# Designing a nanobody against a DUF721 domain-containing protein

How does a nanobody take hold of a mostly helical surface where charged and oily side chains lie side by side? Helices use up most of their own backbone hydrogen bonds, leaving free partners mainly at their ends, and any charge that is shielded from water needs compensation. That was the problem posed by our target, a DUF721 domain-containing protein from Saprospiraceae.

Here is the target sequence: MQGDNNRPLKEWLQVFAQSPQLRAKLYQTRIEKMWVELMGPVISGYTQRIKLDGHVLLLFIESSSLKSELTIMKENIRTLVNERLGEDFVTEVRVL

And here is the starting nanobody: QVQLQESGGGLVQAGGSLRLSCAASGRSIRFYVLGWYRQAPGKERELVATIYISGSAEYADSVRGRFTIARDNAKNTVYLQMNSLNPEDTAVYYCNANENPDGSDERYDYWGQGTQVTVSS

Structure prediction before any mutation:
């Protein structure tokens, strides 16, 4: 690390990285990218949208039977996602 | 890196059953998408079954309903239960672990050495 010539930008980026809203957006993108490895292409194909609203992971699923299956698996999904994120960021999973 | 070793192959009569095991070492299988592939003499290697990190599984049409893939993260082992075997199932069966650690387009595959399955008439 060389001197302090870009210190204001670095400090500003650290504030954004600590922002709960920015972290939620970054983590949402990572969850979207990992979803097919977690669940497979069939379940991913029925997943209309993934949204991380604060600490709540919202899964919008286009199949009534799949919604029931994923609702049973909510805690497993939460744990797997948090392991991949590297912190216990997601506190709740909702299947919609 | 994960290292994979298959076992449980052998000679079995048509209509019989066999259970293949793939023991992993070096890293936990919980981080990988796992699969079984097979290759008959003179043919291309083909996908037989895949099990995703959540435990959701998918199968080739030719084995659906007869084969079951399972993962046991605690034993660091993946299994292939093969029922109602027929001579067309004769092949070398390979265990595969696949990862995409950063969500990139690049994937890393790890393979076992294979185990021979022979189904006689």
């Amino acid at each position: 690390m060389q001197g302090d010539n870009n210190r204001p930008l670095k400090e500003w980026l650290q504030v954004f990285a600590q922002s709960p809203q920015l972290r939620a957006k970054l983590y949402q993108t990572r969850i979207e990218k990992m979803w097919v490895e977690l669940m497979g292409p069939v379940i991913s194909g029925y997943t209309q949208r993934i949204k991380l609203d604060g600490h709540v992971l919202l899964l919008f699923i286009e199949s009534s039977s799949l919604k029931s299956e994923l609702t049973i698996m909510k805690e497993n999904i939460r744990t797997l996602v948090n392991e991949r994120l590297g912190e216990d960021f997601v506190t709740e999973v909702r299947v919609l | 890196q994960v290292q994979l070793q298959e076992s449980g192959g052998g000679l079995v009569q048509a209509g019989g059953s066999l259970r293949l095991s793939c023991a992993a070492s070096g890293r936990s299988i919980r981080f990988y998408v796992l699969g079984w592939y097979r290759q008959a003499p003179g043919k291309e290697r083909e996908l037989v079954a895949t099990i995703y990190i959540s435990g959701s599984a998918e199968y080739a049409d030719s084995v659906r309903g007869r084969f079951t893939i399972a993962r046991d993260n605690a034993k660091n082992t993946v299994y292939l239960q093969m029922n109602s075997l027929n001579p067309e199932d004769t092949a070398v069966y390979y265990c595969n672990a696949n990862e995409n650690p950063d969500g990139s387009d690049e994937r890393y595959d790890y393979w076992g050495q294979g185990t021979q399955v022979t189904v006689s008439s």

The site included a helical stretch from target Arg30 to Met39, a turn at Gly40, helical Pro41 to Ile43 and, further along the chain, helical Leu80, Glu83 and Arg84. Numbering runs sequentially along each chain, without an antibody scheme.

Nothing was measured in a lab: every structure and every outcome was computed. A script chose the mutations, and each mutant was compared with the best design so far, which I'll call the parent sequence.

1. We begin in the binder's CDR3 loop with G103A, which was predicted to impair binding. Gly103 had only grazed target Lys33, yet with alanine there the complex could not be modelled reliably. So faint a contact explains little; perhaps the loop needed a backbone shape that glycine adopts more easily.

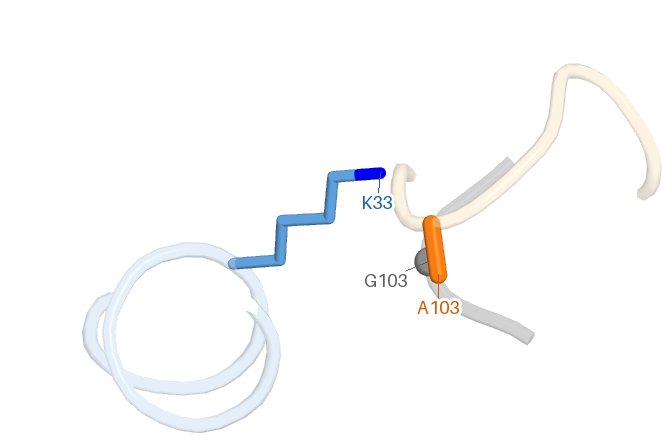
G103A on the parent's pose near target Lys33, with the old side chain gray, the new one orange and target residues blue. Only one of the repeated predictions is pictured each time, with dashes for its possible hydrogen bonds; the text goes by what most predictions agree on, which may be fewer bonds.

2. Consider R30Y, S54P and E58R together. Predicted affinity fell far below that of the parent sequence, and no dependable binding arrangement emerged. Binder Arg30, in CDR1, had formed a salt bridge with target Glu83. In CDR2, Ser54 had hydrogen-bonded to the backbone of target Leu38, and Glu58 had rested against target Pro41. Losing a charge, constraining a backbone or reversing a charge could each have hurt, and this mutant cannot separate them.

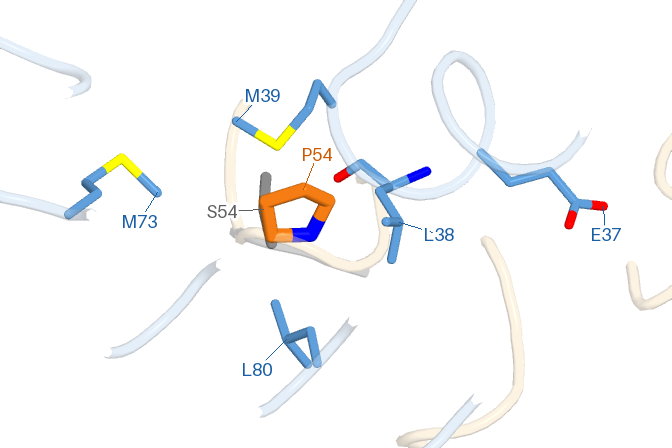
S54P on the parent's pose, with target Glu37, Leu38, Met39, Met73 and Leu80.

3. For Y52I, in CDR2, predicted affinity went down sharply. Binder Tyr52 had lain across target Glu37, Met39, Gly40 and Pro41, whereas the mutant's position on the target was uncertain. A glycine turn leaves backbone exposed, and a flat ring probably covered it better than a branched isoleucine could.

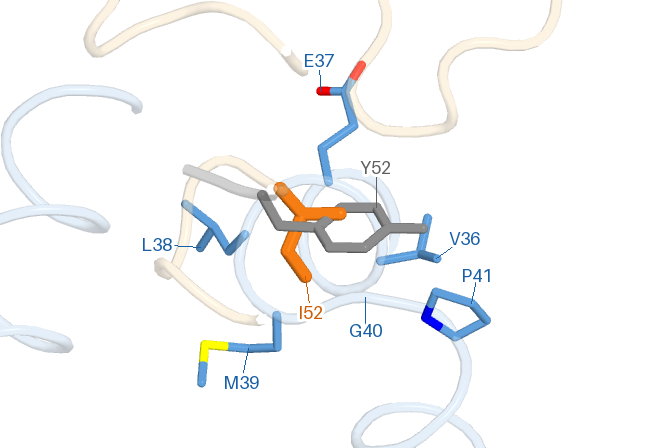
Y52I on the parent's pose, beside target Val36 through Pro41.

4. With N100S, in CDR3, computed binding came out stronger than for the parent sequence. The backbone of binder residue 100 kept its hydrogen bond to target Glu37 and added one to target Arg84, while binder Phe31 also settled against that arginine. The smaller side chain may have let the loop sit closer. This mutant became the parent sequence.

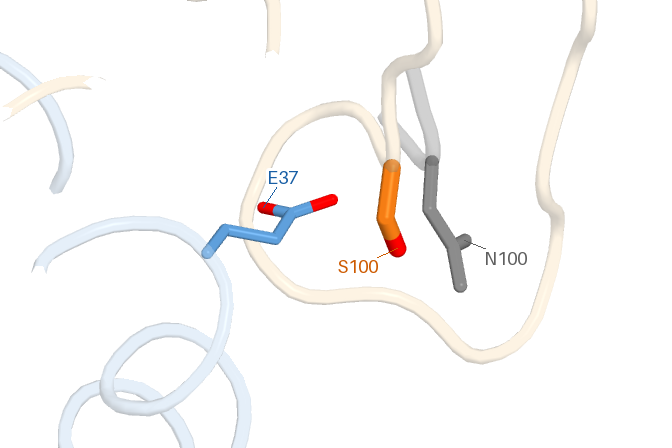
N100S beside target Glu37.

5. With S56G, in CDR2, the modelled association seemed to hold. Binder Ser56 had hydrogen-bonded to the backbone of target Met39, and glycine made no lasting contact. Binder Phe31 also lost its contacts with target Glu83 and Arg84, as did binder Ile53 with target Leu80. The contacts don't explain why these losses cost so little. The parent sequence kept its serine.

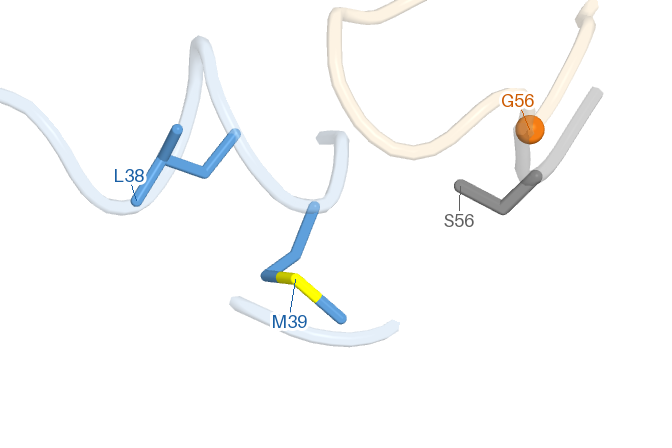
S56G beside target Leu38 and Met39.

6. In predicted binding, the E58N mutant was essentially unchanged. Binder Glu58 had leaned on target Pro41 and hydrogen-bonded to the backbone of Val42; the shorter, neutral asparagine merely brushed the proline. Such a hydrogen bond may be worth little when water can replace it. The mutation was not kept.

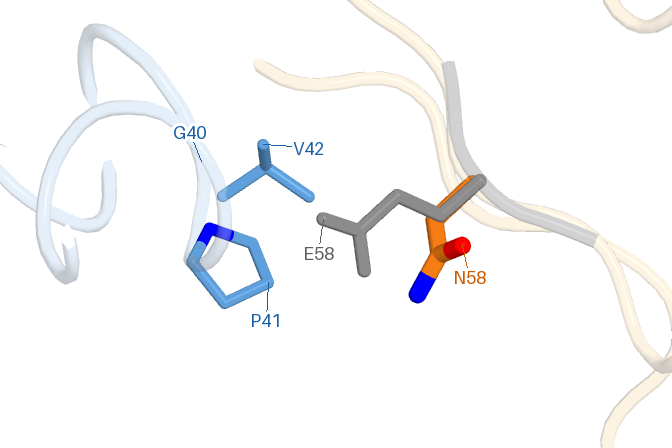
E58N with target Gly40, Pro41 and Val42.

7. Consider D105E, in CDR3. Relative to the parent sequence, expected affinity was neither raised nor lowered. Binder Asp105 had made only glancing contact with target Lys33, and glutamate, with the same charge and one more carbon, found no steady partner. The extra reach apparently bought nothing, and aspartate stayed.

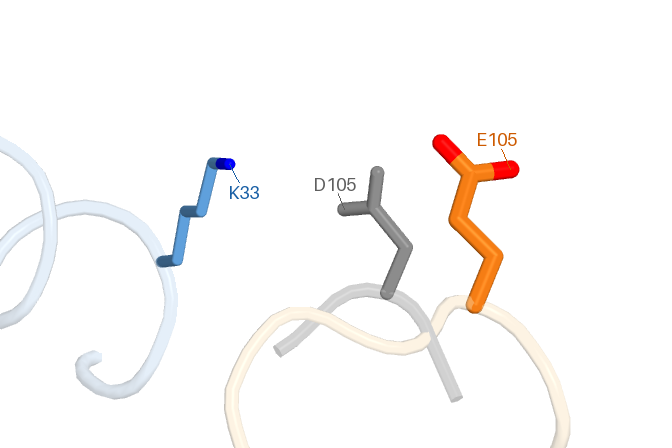
D105E near target Lys33.

8. Predicted affinity for the Y52S mutant dropped steeply. The parent's ring had covered the target's turn between Glu37 and Pro41, and with serine the nanobody could not be placed with confidence. Serine retains a hydroxyl but little of tyrosine's surface or reach, which suggests that a small polar group was no substitute.

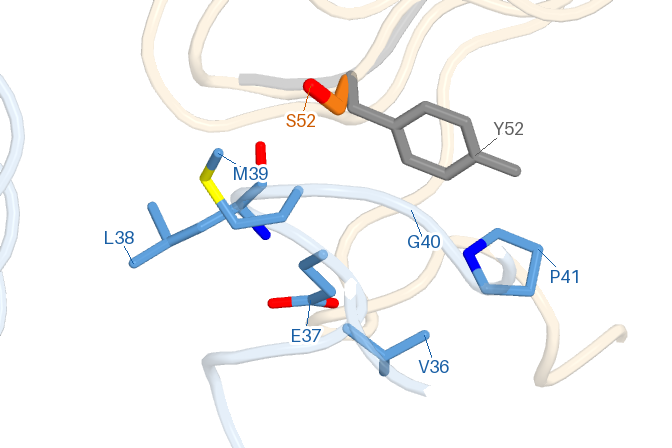
Y52S overlaid on the parent's pose, with target Val36 through Pro41.

9. With S54N, predicted binding came out stronger than for the parent sequence. The backbone-to-backbone hydrogen bond with target Leu38 remained. Where the serine side chain had bonded to the backbone of Leu38, asparagine reached that of target Met39, and it nestled against both residues. Its longer amide plausibly suited the free backbone groups at this helix end. S54N joined N100S in the parent sequence.

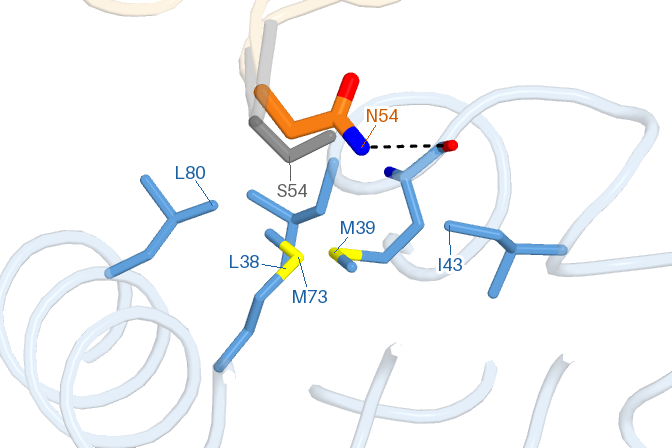
S54N among target Leu38, Met39, Ile43, Met73 and Leu80.

10. With S100F, the computed association seemed to deteriorate badly. In the current parent, binder Ser100 touched target Glu37 and Arg84 only lightly, but phenylalanine left no trustworthy model of the complex. A light contact does not guarantee spare room, and the ring may have crowded the target or its own loop.

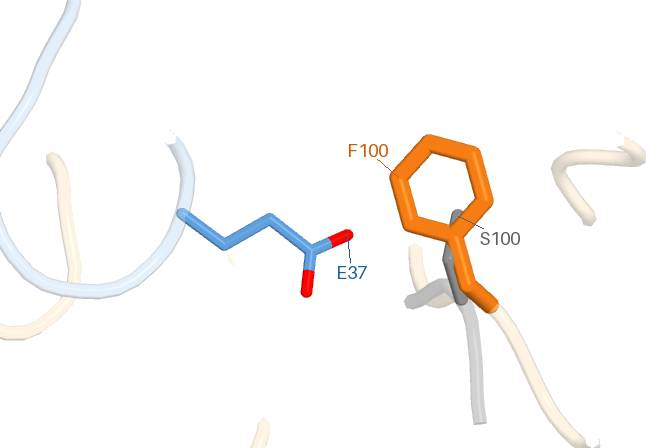
S100F on the parent's pose, next to target Glu37.

11. In terms of predicted binding, the Y52K mutant was severely impaired. Binder Tyr52 had rested on target Glu37, Gly40 and Pro41, and the lysine mutant found no convincing placement. You might expect lysine to pair with that glutamate, but a flexible, charged chain apparently could not replace the ring's broad face.

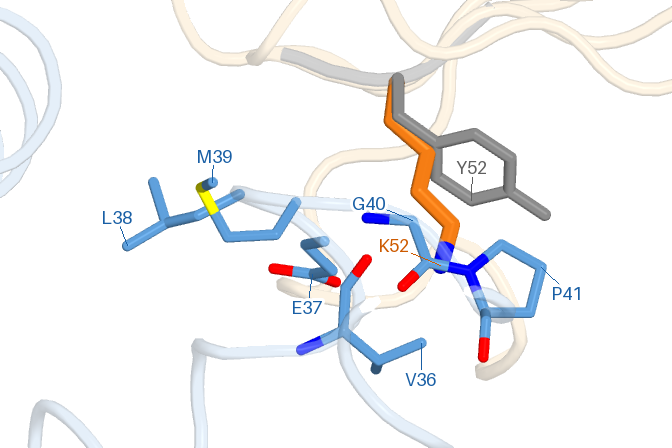
Y52K superimposed on the parent's pose, with target Val36 through Pro41.

12. Now consider V33P, Y52F and S100N, one mutation in each CDR. Computed affinity was greatly lowered, and the binding geometry became uncertain. All three original binder residues had touched target Glu37, Ser100 only faintly. Proline might have distorted CDR1, phenylalanine removed a hydroxyl, and asparagine undid an earlier gain, but this result alone cannot apportion the loss.

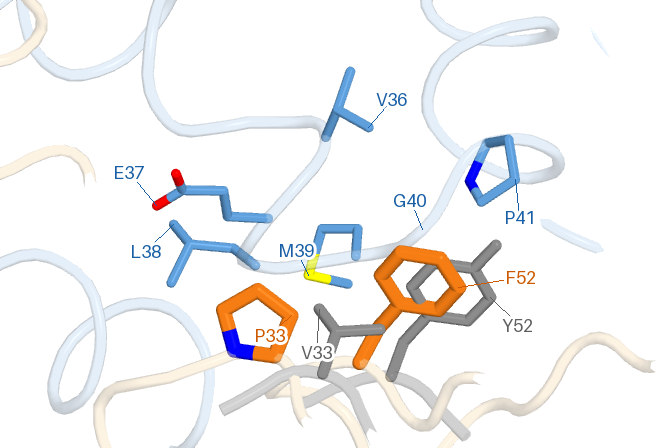
Y52F and V33P with target Val36 through Pro41.

13. For R30S, predicted affinity went far down. Binder Arg30 had been paired with target Glu83, and without it no reliable complex emerged. Serine has neither the charge nor the length for that salt bridge, so its loss is the natural explanation.

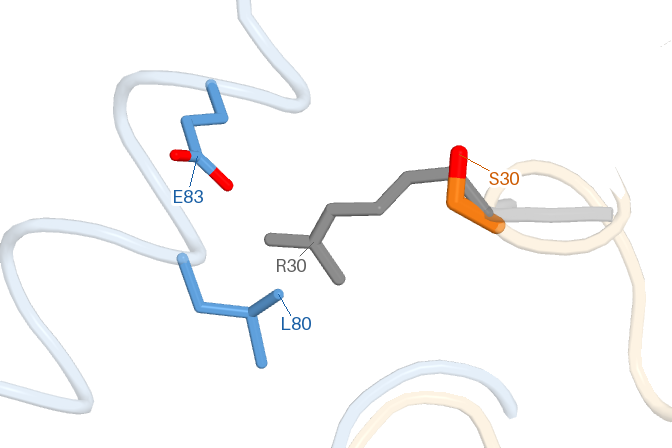
R30S on the parent's pose, near target Leu80 and Glu83.

14. With R30L, modelled binding came out much weaker than for the parent sequence. Again the partner for target Glu83 was gone, and again the nanobody's placement was doubtful. Leucine offered hydrophobic bulk, with target Leu80 nearby, yet did not compensate. Together with R30S, this points to a need for arginine's charge and reach.

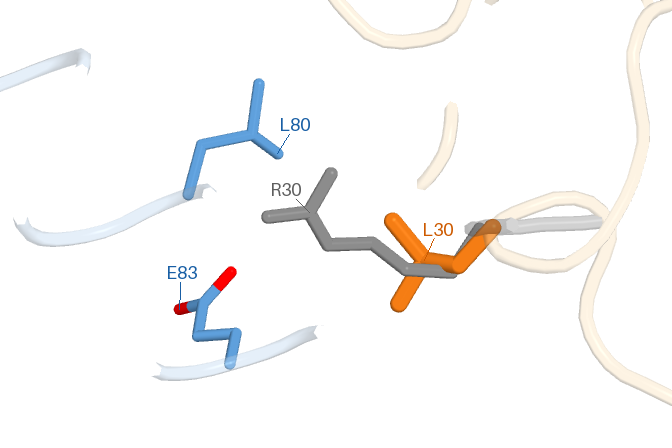
R30L overlaid on the parent's pose, with target Leu80 and Glu83.

15. With Y32I in CDR1, plus N98R and E99D in CDR3, the predicted association seemed to improve greatly. None of the new residues made steady contact with the target, and of the old ones only Glu99 had skimmed target Glu37. The gains lay elsewhere: binder Ser100 pressed against target Glu37 and made a backbone hydrogen bond to target Arg84, while binder Asp102 also met that arginine. I would infer that CDR3 was reshaped or steadied, though no single mutation can take the credit. All three entered the parent sequence.

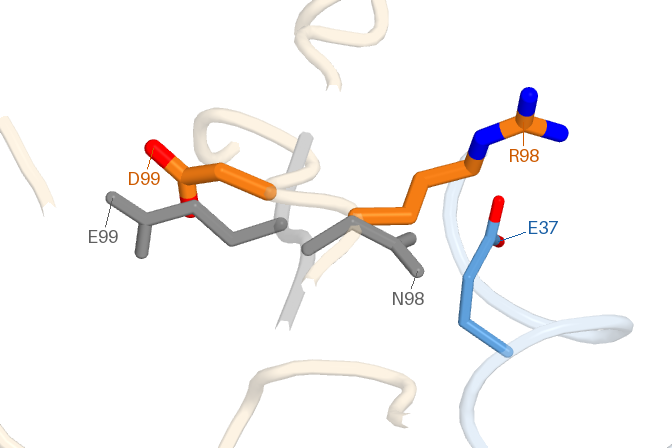
N98R and E99D with target Glu37.

16. Binding-wise, the S100N mutant was predicted to be impaired. Asparagine kept the backbone hydrogen bond to target Arg84 but lay against target Met34 instead of Glu37. Along the loop, binder Asp102 lost its salt bridge to the target's Arg30 and its contact with Arg84, and binder Gly103 lost its backbone hydrogen bond to target Lys33. The larger residue probably displaced the loop, which fits serine's advantage over both asparagine and phenylalanine.

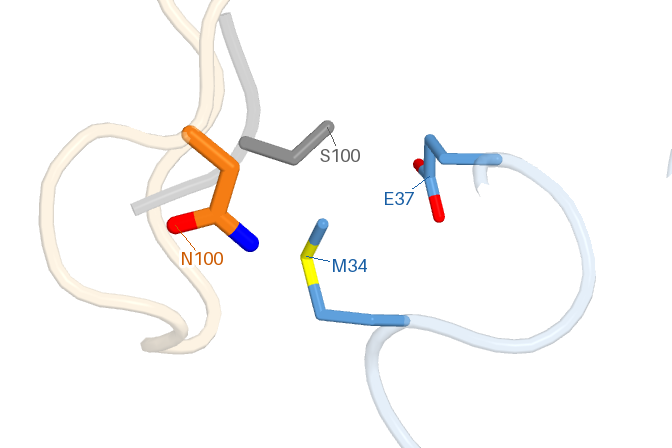
S100N beside target Met34 and Glu37.

17. Consider Y52F on its own. Predicted affinity stayed about level with the parent sequence. Phenylalanine covered target Glu37, Gly40 and Pro41 just as tyrosine had. Set beside isoleucine, serine and lysine, this argues that the aromatic ring mattered and the hydroxyl was dispensable. It also makes Y52F a less likely cause of the loss in mutant 12, although the parent had since changed. Tyrosine was retained.

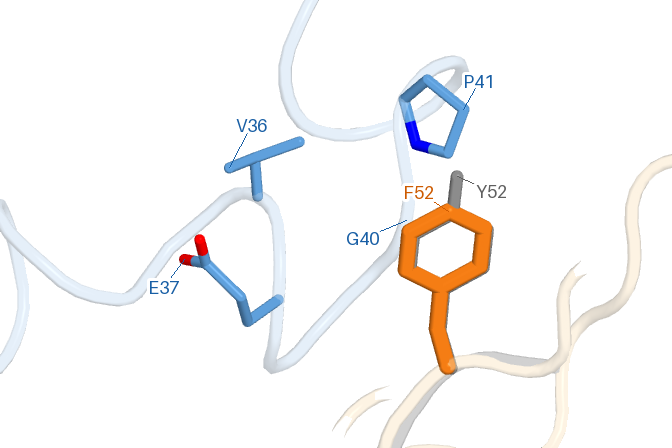
Y52F with target Val36, Glu37, Gly40 and Pro41.

18. Predicted affinity for the N54L mutant fell a long way. Leucine preserved the backbone bond to target Leu38 and extended its packing to target Met73 and Leu80, and binder Phe31 also reached Leu80. But the hydrogen bond to the backbone of target Met39 disappeared, and binder Ser100, Asp102 and Gly103 lost contacts with target Glu37, Arg84 and Lys33, respectively. Leucine may have covered a polar backbone group without satisfying it, and tilted the binder at the expense of CDR3.

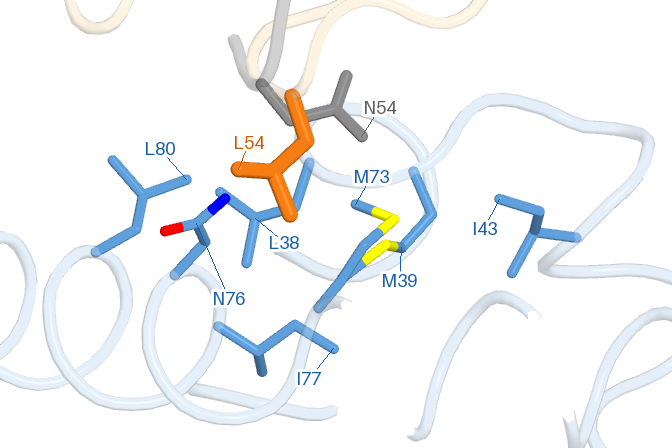
N54L among target Leu38, Met39, Ile43, Met73, Asn76, Ile77 and Leu80.

19. With V33F, in CDR1, the modelled association seemed to deteriorate severely. Binder Val33 had sat against target Glu37, and the phenylalanine mutant had no well-defined position on the target. Several binder residues converged on that glutamate, so there was probably no space for another ring. The parent sequence stood.

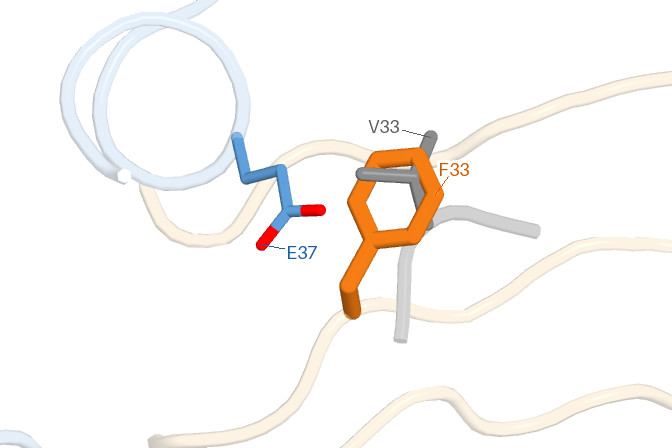
V33F on the parent's pose, beside target Glu37.

The best design overall was therefore mutant 15, which carried Y32I, S54N, N98R, E99D and N100S. It was predicted to bind far better than the starting nanobody, and its interface was modelled with confidence.

Here is its sequence: QVQLQESGGGLVQAGGSLRLSCAASGRSIRFIVLGWYRQAPGKERELVATIYINGSAEYADSVRGRFTIARDNAKNTVYLQMNSLNPEDTAVYYCNARDSPDGSDERYDYWGQGTQVTVSS

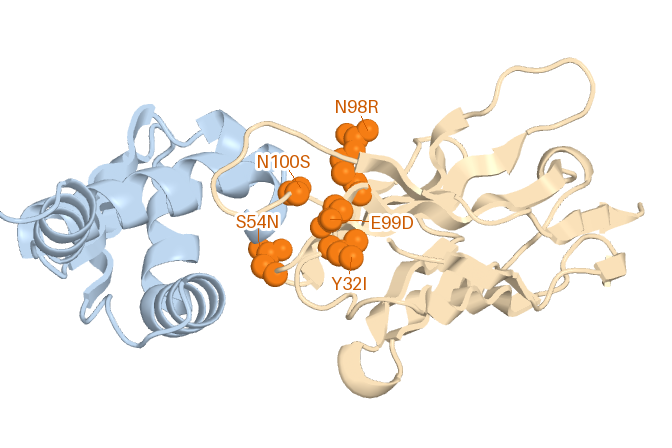
The whole final complex, with the target pale blue, the binder pale orange and the side chains that differ from the start as orange spheres.

So what did this target want from a binder? Around its helix end and glycine turn, the predictions favored an aromatic ring at binder position 52, either tyrosine or phenylalanine, and backbone hydrogen bonds from binder residues 53 and 54 to target Glu37 and Leu38. At position 54 they favored a polar side chain able to bond to the target's backbone, with asparagine ahead of serine. In CDR1 they favored arginine at 30, paired with target Glu83, and compact valine at 33.

In CDR3, the predictions favored small residues, serine at 100 and glycine at 103, along with the combination of binder Ile32, Arg98 and Asp99, which appeared to act indirectly. In the final model this loop matched the target's charges: binder Asp102, Asp105 and Arg107 paired with target Arg30, Lys33 and Glu37, respectively, though those pairings were not tested individually in that design. Binder positions 56, 58 and 105 had tolerated the single mutations tried earlier.

What to avoid, on these predictions, was removing the charge at binder position 30 or the ring at 52, adding bulk at 33, 100 or 103, and trading the side-chain hydrogen bond at 54 for more hydrophobic contact.